Reading a helical interface, one substitution at a time

What does a long, exposed helix offer to a protein that wants to hold on to it? The target here is an HTH merR-type domain-containing protein from Clostridium, and the binder covers the helical stretch towards the end of its chain. Leucines, isoleucines and valines recur along that stretch, with lysines, glutamates and asparagines between them. A partner therefore meets greasy patches edged with charge.

The target chain reads: MSDIKLISIKELATRWGKDEGTIRRYIREGVLAPCTNVPGIMFHPDIIERMEGVNINPMSPIERRNLVNQINLLKKENESLKNILGNILSESSKVINLINLKE

The starting binder reads: SKETQIKILKKIIAILIKAIRSIQKEVDSLIDKTEEKLEGNFDSEKEKKIIKGIKTIKSLNKKLRALEKKLSKVRKQLKAAEA

The binder is a minibinder of 83 residues, mostly two long helices joined by a short loop. Its first helix runs beside the target's helix with I17 and I20 near L89, D28 paired with K82 and E35 paired with K75. Its second helix sets I54 and I57 against the target's L74, and L64 against L81. Structures and verdicts alike are computed estimates of interface quality, and no experiment stands behind them.

Take I51 on the binder's second helix, which only grazes the target's L67. Is I51E something I'd regret ordering, binding-wise? Not really; predicted binding is about unchanged, and the starting design stays the incumbent. E51 now sits near the target's E63, a like charge, while the binder's E47 gains a salt bridge with the target's K18. Since I51 contributed little contact, there was probably little to lose.

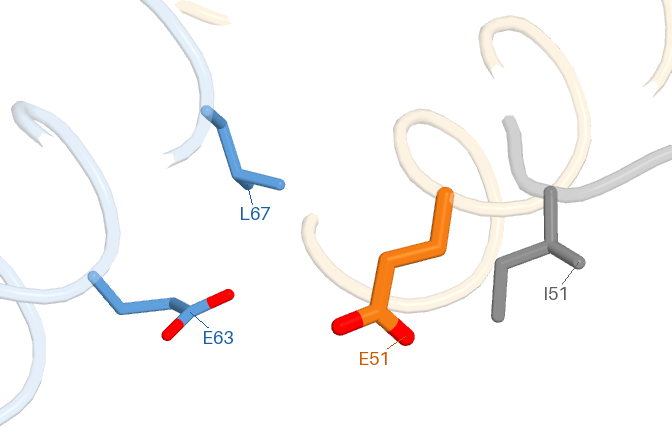
The I51E substitution, with the old side chain in gray, the new one in orange and the target's E63 and L67 in blue. In every panel, a dashed line is a polar contact in that particular model; some don't hold up in repeat predictions, and the text doesn't count them.

Now a pair, Q24E and R75H. Q24, on the first helix, lightly touches the target's K82, L85 and L89; R75, on the second, hydrogen-bonds to S92. Is this variant worse at binding than the incumbent? No, it is predicted to be better, and it becomes the new incumbent. E24 rests against L85, and H75 keeps the bond to S92 while adding contact with I88 and E91. A negative charge near K82 may help, but the two changes came together and the credit can't be divided.

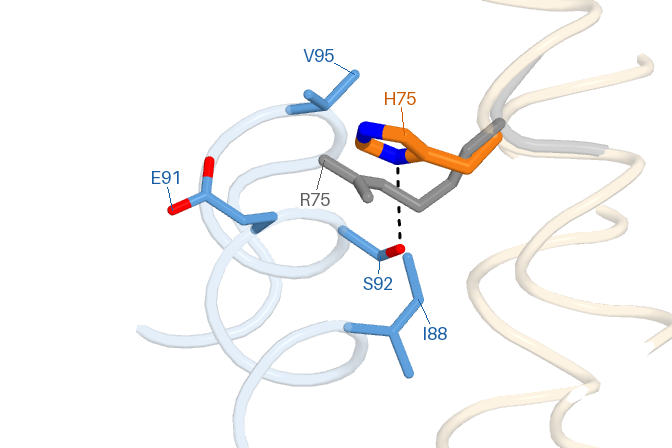
The R75H substitution beside the target's I88, E91, S92 and V95.

T34 sits on the binder's first helix against the target's I71. Would you expect T34S, which trims one methyl group, to destabilise the complex? No, its modelled stability likely stays about the same, and the incumbent is kept. S34 still rests on I71. Nearby, V27 gains contact with N78, while E35 loses I71 and L71 loses S92. The change is small, which probably explains the small effect.

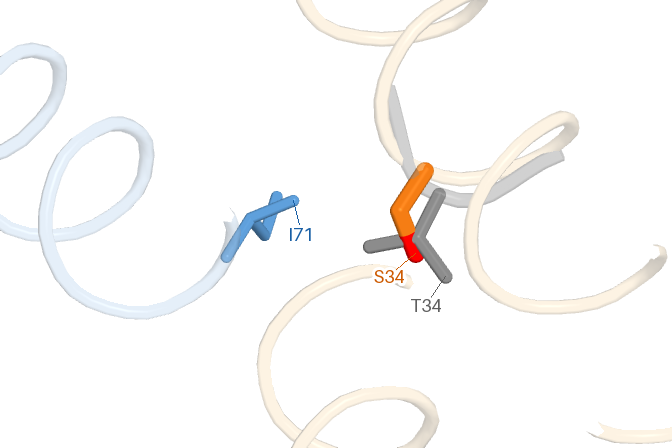
The T34S substitution beside the target's I71.

E36 is on the first helix too, but it has no steady contact with the target. How does E36R, a full reversal of charge, alter the way the binder recognises its partner? Predicted recognition is essentially unchanged, so the incumbent stands. R36 finds no steady contact either, although K10, I31 and L64 elsewhere on the binder pick up touches on V95, N78 and L81. A side chain that meets nothing probably has little say.

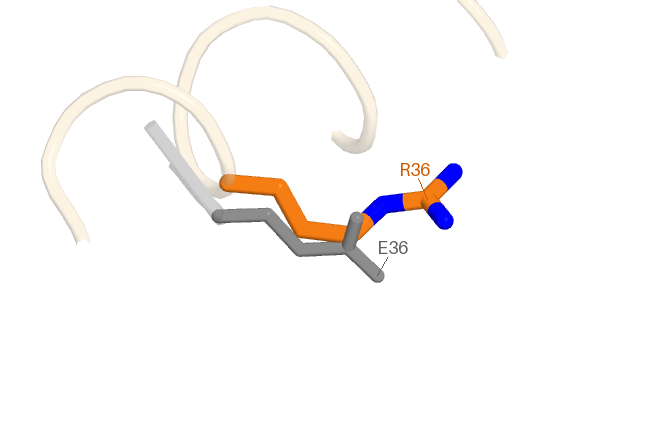
The E36R substitution, with no target residue close enough to be drawn.

The next candidate carries V27A, E39A and K58R. V27 grazes the target's N78, E39 touches nothing steadily, and K58, on the second helix, lies against L74. Do these substitutions weaken the interaction? No, it is predicted to tighten, and this candidate becomes the incumbent. R58 keeps L74 and adds a hydrogen bond to the target's Q70; A27 and A39 make only light contact. The whole pose also shifts, with I6 gaining I99 and I20 losing L89. The new bond is a plausible contributor, but no single change can claim the gain.

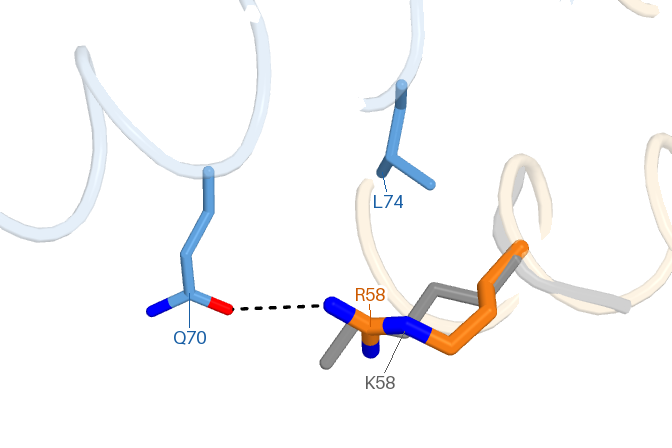
The K58R substitution beside the target's Q70 and L74.

Consider I6L, I20M and F42P together. I6 and I20 press on the target's I99 and L85 from the first helix, and F42, in the loop, covers M59 and R64. Does this trio leave the binder's affinity intact? No, predicted affinity drops sharply, and the incumbent is retained. The model no longer places the binder with confidence, so there are no new contacts to read. Proline removes an aromatic ring and stiffens the loop, which may be the heaviest blow, though the three were never separated.

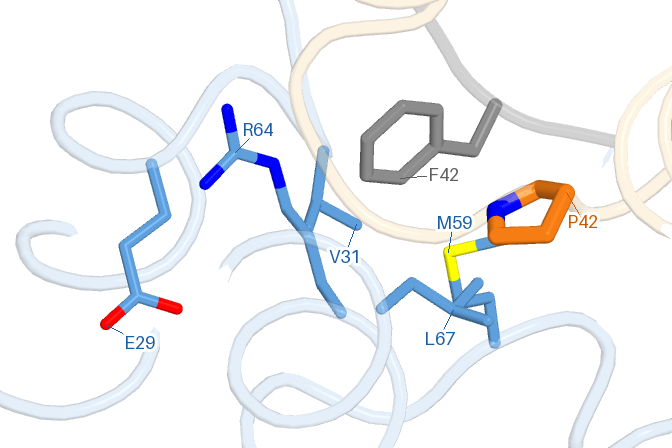
The F42P substitution, with the target's E29, V31, M59, R64 and L67.

E35 pairs its negative charge with the target's K75, and L64, on the other helix, fills space against L81 and L85. Is E35Q with L64V something I'd regret ordering, binding-wise? Probably; binding is predicted to get much worse, and the incumbent holds. Q35 touches I71 and has no salt bridge, and V64 reaches only L81. Further along, L71, L78 and E82 each lose a contact. The missing charge pair is a likely cause, with the smaller V64 perhaps adding to it.

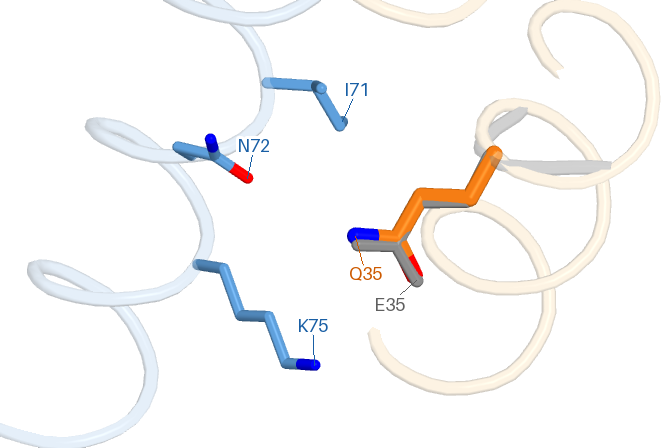
The E35Q substitution beside the target's I71, N72 and K75.

I17 lies on the first helix against the target's L89. Is the I17A variant, with most of that side chain gone, worse at binding than the incumbent? No, it is predicted to be better, and it takes over as incumbent. A17 still touches L89, I13 gains S92, and E82 gives up L98. This is a single substitution, so the credit is its own. The smaller residue may relieve some crowding, but the contacts alone don't settle why.

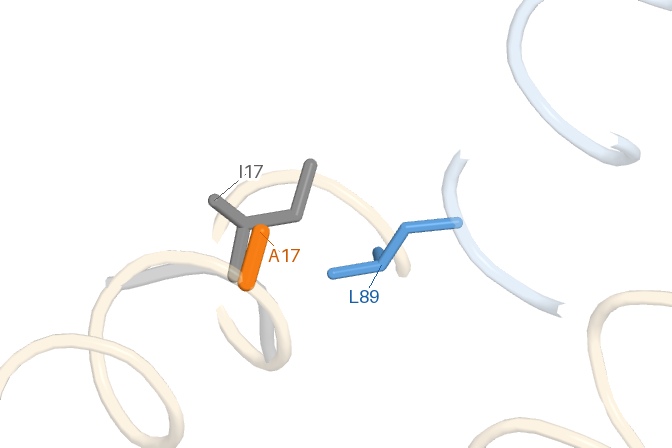
The I17A substitution beside the target's L89.

Three leucines change at once in L38Y, L71A and L78M. L38 packs on the target's L67 and V68 while its backbone hydrogen-bonds to R64; L71 meets I88 and L89; L78 meets V95 and I96. Would you expect this to destabilise the complex? Yes, the model expects severe destabilisation, and the incumbent stays. No confident placement remains to inspect. Resizing three greasy contacts together probably spoils the fit, but which one matters most is unknown.

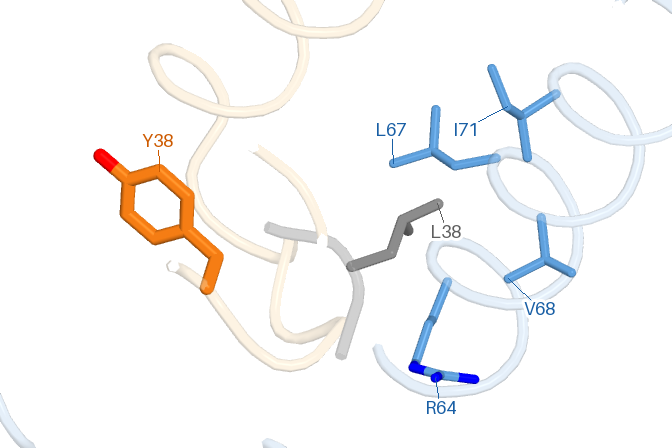
The L38Y substitution beside the target's R64, L67, V68 and I71.

I51E returns, now with E82A. I51 still only grazes L67, while E82, near the end of the second helix, packs on the target's V95 and I99 and forms a salt bridge with K102. How does the pair alter recognition? Predicted recognition worsens greatly, so the incumbent is kept. A82 touches only I99, and the bridge to K102 is gone, although E35 and I54 both gain I71. Losing that charge pair is the obvious suspect, but the contacts hardly account for so large a fall.

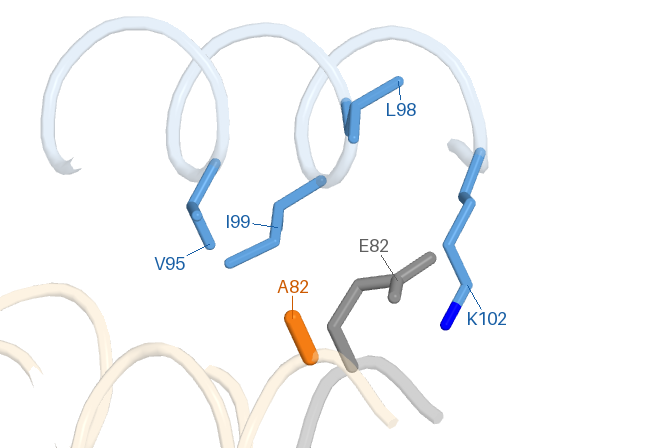
The E82A substitution, made alongside I51E, beside the target's V95, L98, I99 and K102.

Put E82A in other company, with T34S and I57L. The same contacts of E82 are at stake, T34 rests on I71, and I57 rests on L74. Does this combination weaken the interaction? No, it is predicted to be essentially unaffected, and the incumbent remains. A82 again keeps only I99, yet S34 and L57 hold their places and I54 gains I71. So the loss of the K102 bridge is not damaging in every setting, and the contacts don't show why.

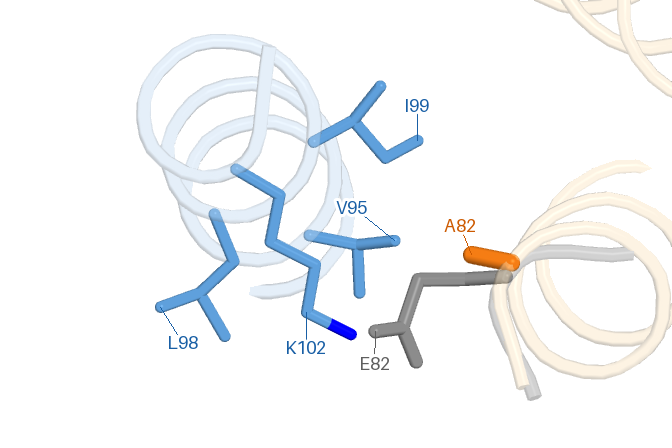
The E82A substitution, made alongside T34S and I57L, beside the target's V95, L98, I99 and K102.

I50V, I51E and I57L all fall on the second helix, where I50 packs on the target's L67, I51 brushes it and I57 packs on L74. Does the trio leave affinity intact? Yes, predicted affinity is about the same, and the incumbent is unchanged. V50 still covers L67, E51 still brushes it, and L57 still covers L74. Swapping one greasy side chain for another probably preserves what these spots need.

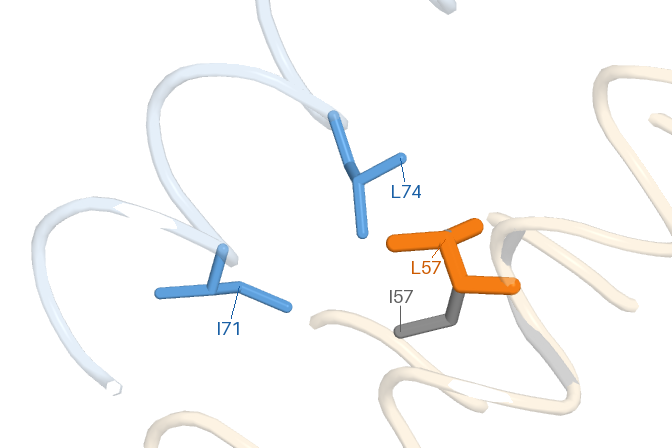
The I57L substitution, made alongside I50V and I51E, beside the target's I71 and L74.

E24 lies against the target's K82. N61 is busier: its side chain hydrogen-bonds to the backbone of L74 and to E77 and N78, and it packs on L81. Is E24R with N61D something I'd regret ordering, binding-wise? Yes; binding is predicted to be far worse, and the incumbent stays. The model finds no trustworthy placement. Each substitution sets like charge near like, R24 by K82 and D61 by E77, a likely reason, though their shares can't be told apart.

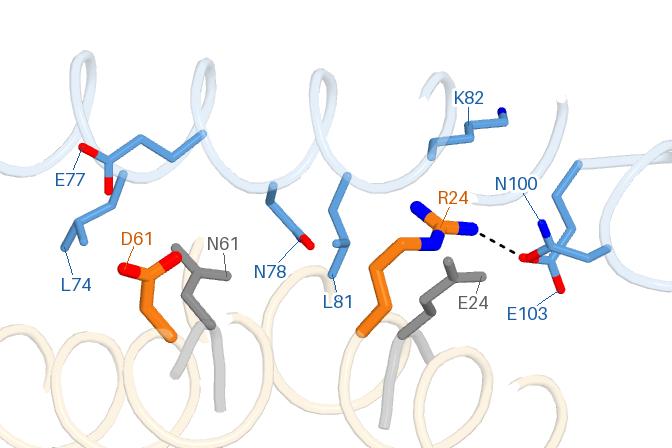
The N61D and E24R substitutions, with the target's L74, E77, N78, L81, K82, N100 and E103.

I54 spans the target's L67, Q70 and L74. Is the I54V variant, one carbon shorter, worse at binding than the incumbent? No, they are predicted to be comparable, and the incumbent carries on. V54 keeps steady contact only with Q70. The remaining greasy neighbours on the binder may cover for the loss.

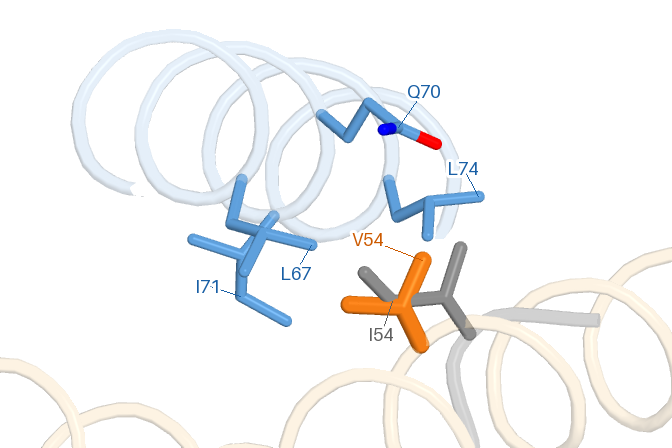
The I54V substitution beside the target's L67, Q70, I71 and L74.

What of I51E and I57L without any change at position 50? I51 brushes L67 and I57 packs on L74, as before. Would you expect the pair to destabilise the complex? No, modelled stability likely stays the same, and the incumbent is kept. L57 holds L74, E51 still brushes L67, and E47 gains a salt bridge with the target's K18, while I31 loses N78 and F42 loses R64. Leucine is probably greasy enough to replace isoleucine here.

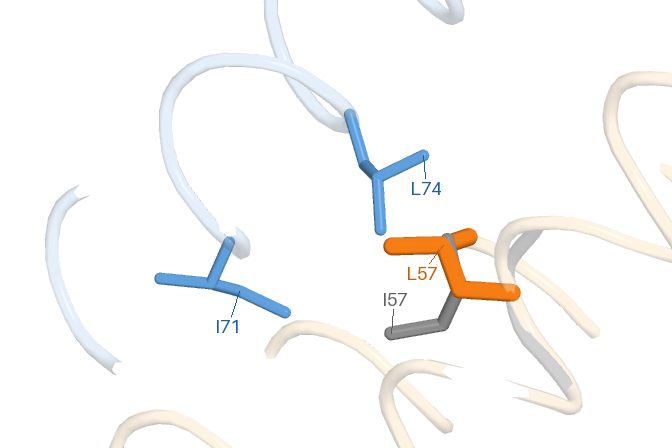
The I57L substitution, made alongside I51E, beside the target's I71 and L74.

N41 sits in the loop and has no steady contact with the target. How does N41D alter the way the binder recognises its partner? Predicted recognition is unchanged, and the incumbent stays. D41 makes no steady contact either, so the added charge probably has little nearby to act on.

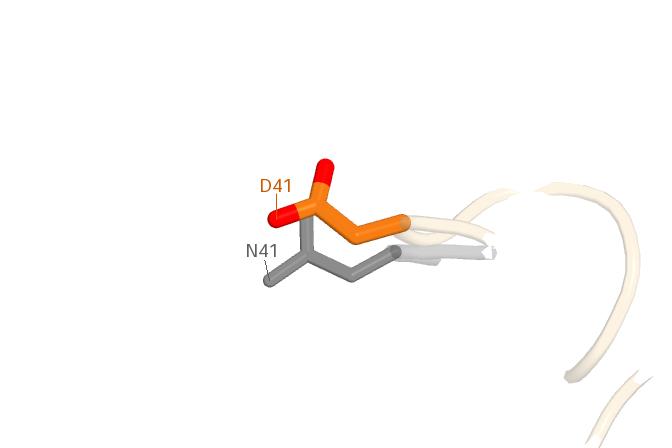
The N41D substitution, with no target residue close enough to be drawn.

T34S appears again, with A39E and S72T. T34 packs on I71, A39 grazes R64 and S72 grazes I88. Does this set weaken the interaction? No, it is predicted to be essentially unaffected, and the incumbent is not replaced. All three new residues keep their predecessors' contacts; I54 gains I71, while I13 loses S92 and E35 loses its packing on K75. These are modest changes at lightly used spots, which probably explains the flat result.

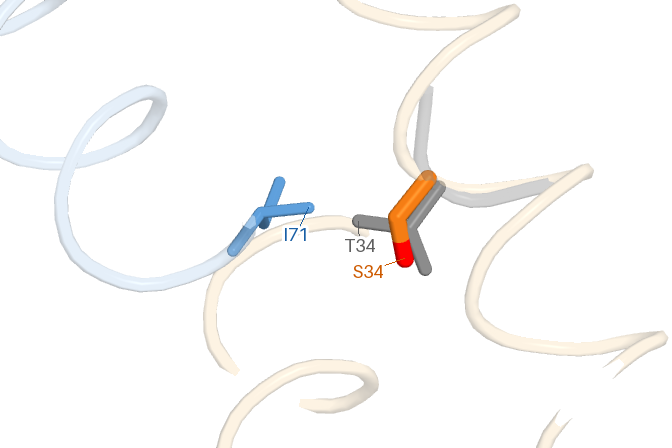
The T34S substitution, made alongside A39E and S72T, beside the target's I71.

The overall best is therefore the candidate that arrived with I17A, which also carries Q24E, R75H, V27A, E39A and K58R. It is predicted to be far better than the starting design.

The best design reads: SKETQIKILKKIIAILAKAIRSIEKEADSLIDKTEEKLAGNFDSEKEKKIIKGIKTIRSLNKKLRALEKKLSKVHKQLKAAEA

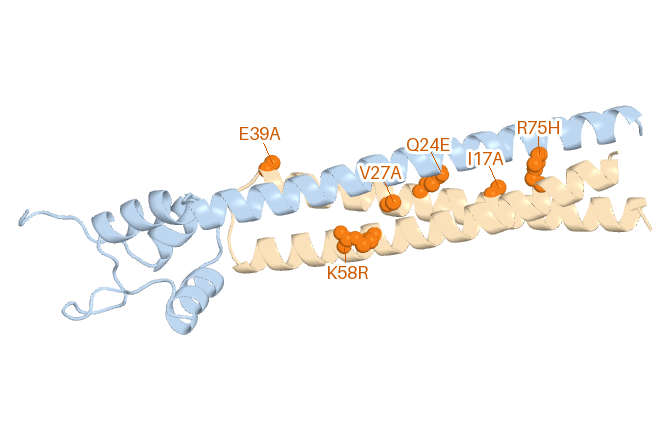
The whole complex, with the target in pale blue, the binder in pale orange and the side chains that differ from the start as orange spheres.

So what does this target want from a binder? The predictions favor a greasy row along both helices. I50, I54 and I57 face L67 and L74, where a similar aliphatic side chain seems to serve; L64, L71 and L78 continue the row towards L81, L89 and V95. Bigger is not always better, since alanine is preferred to isoleucine at 17. The predictions also favor negative charge opposite the target's lysines, with E24 and D28 by K82 and E35 by K75, and polar side chains that can hydrogen-bond at 58, 61 and 75. Best avoided, with the doubt that belongs to combined changes, are a positive charge at 24, a negative one at 61, the loss of charge at 35, proline at 42, and several resized greasy contacts at once. Positions 34, 36 and 41 look forgiving. E82 is a caution: its loss is tolerated in one combination and comes with a steep fall in another, so keeping it is the safer choice.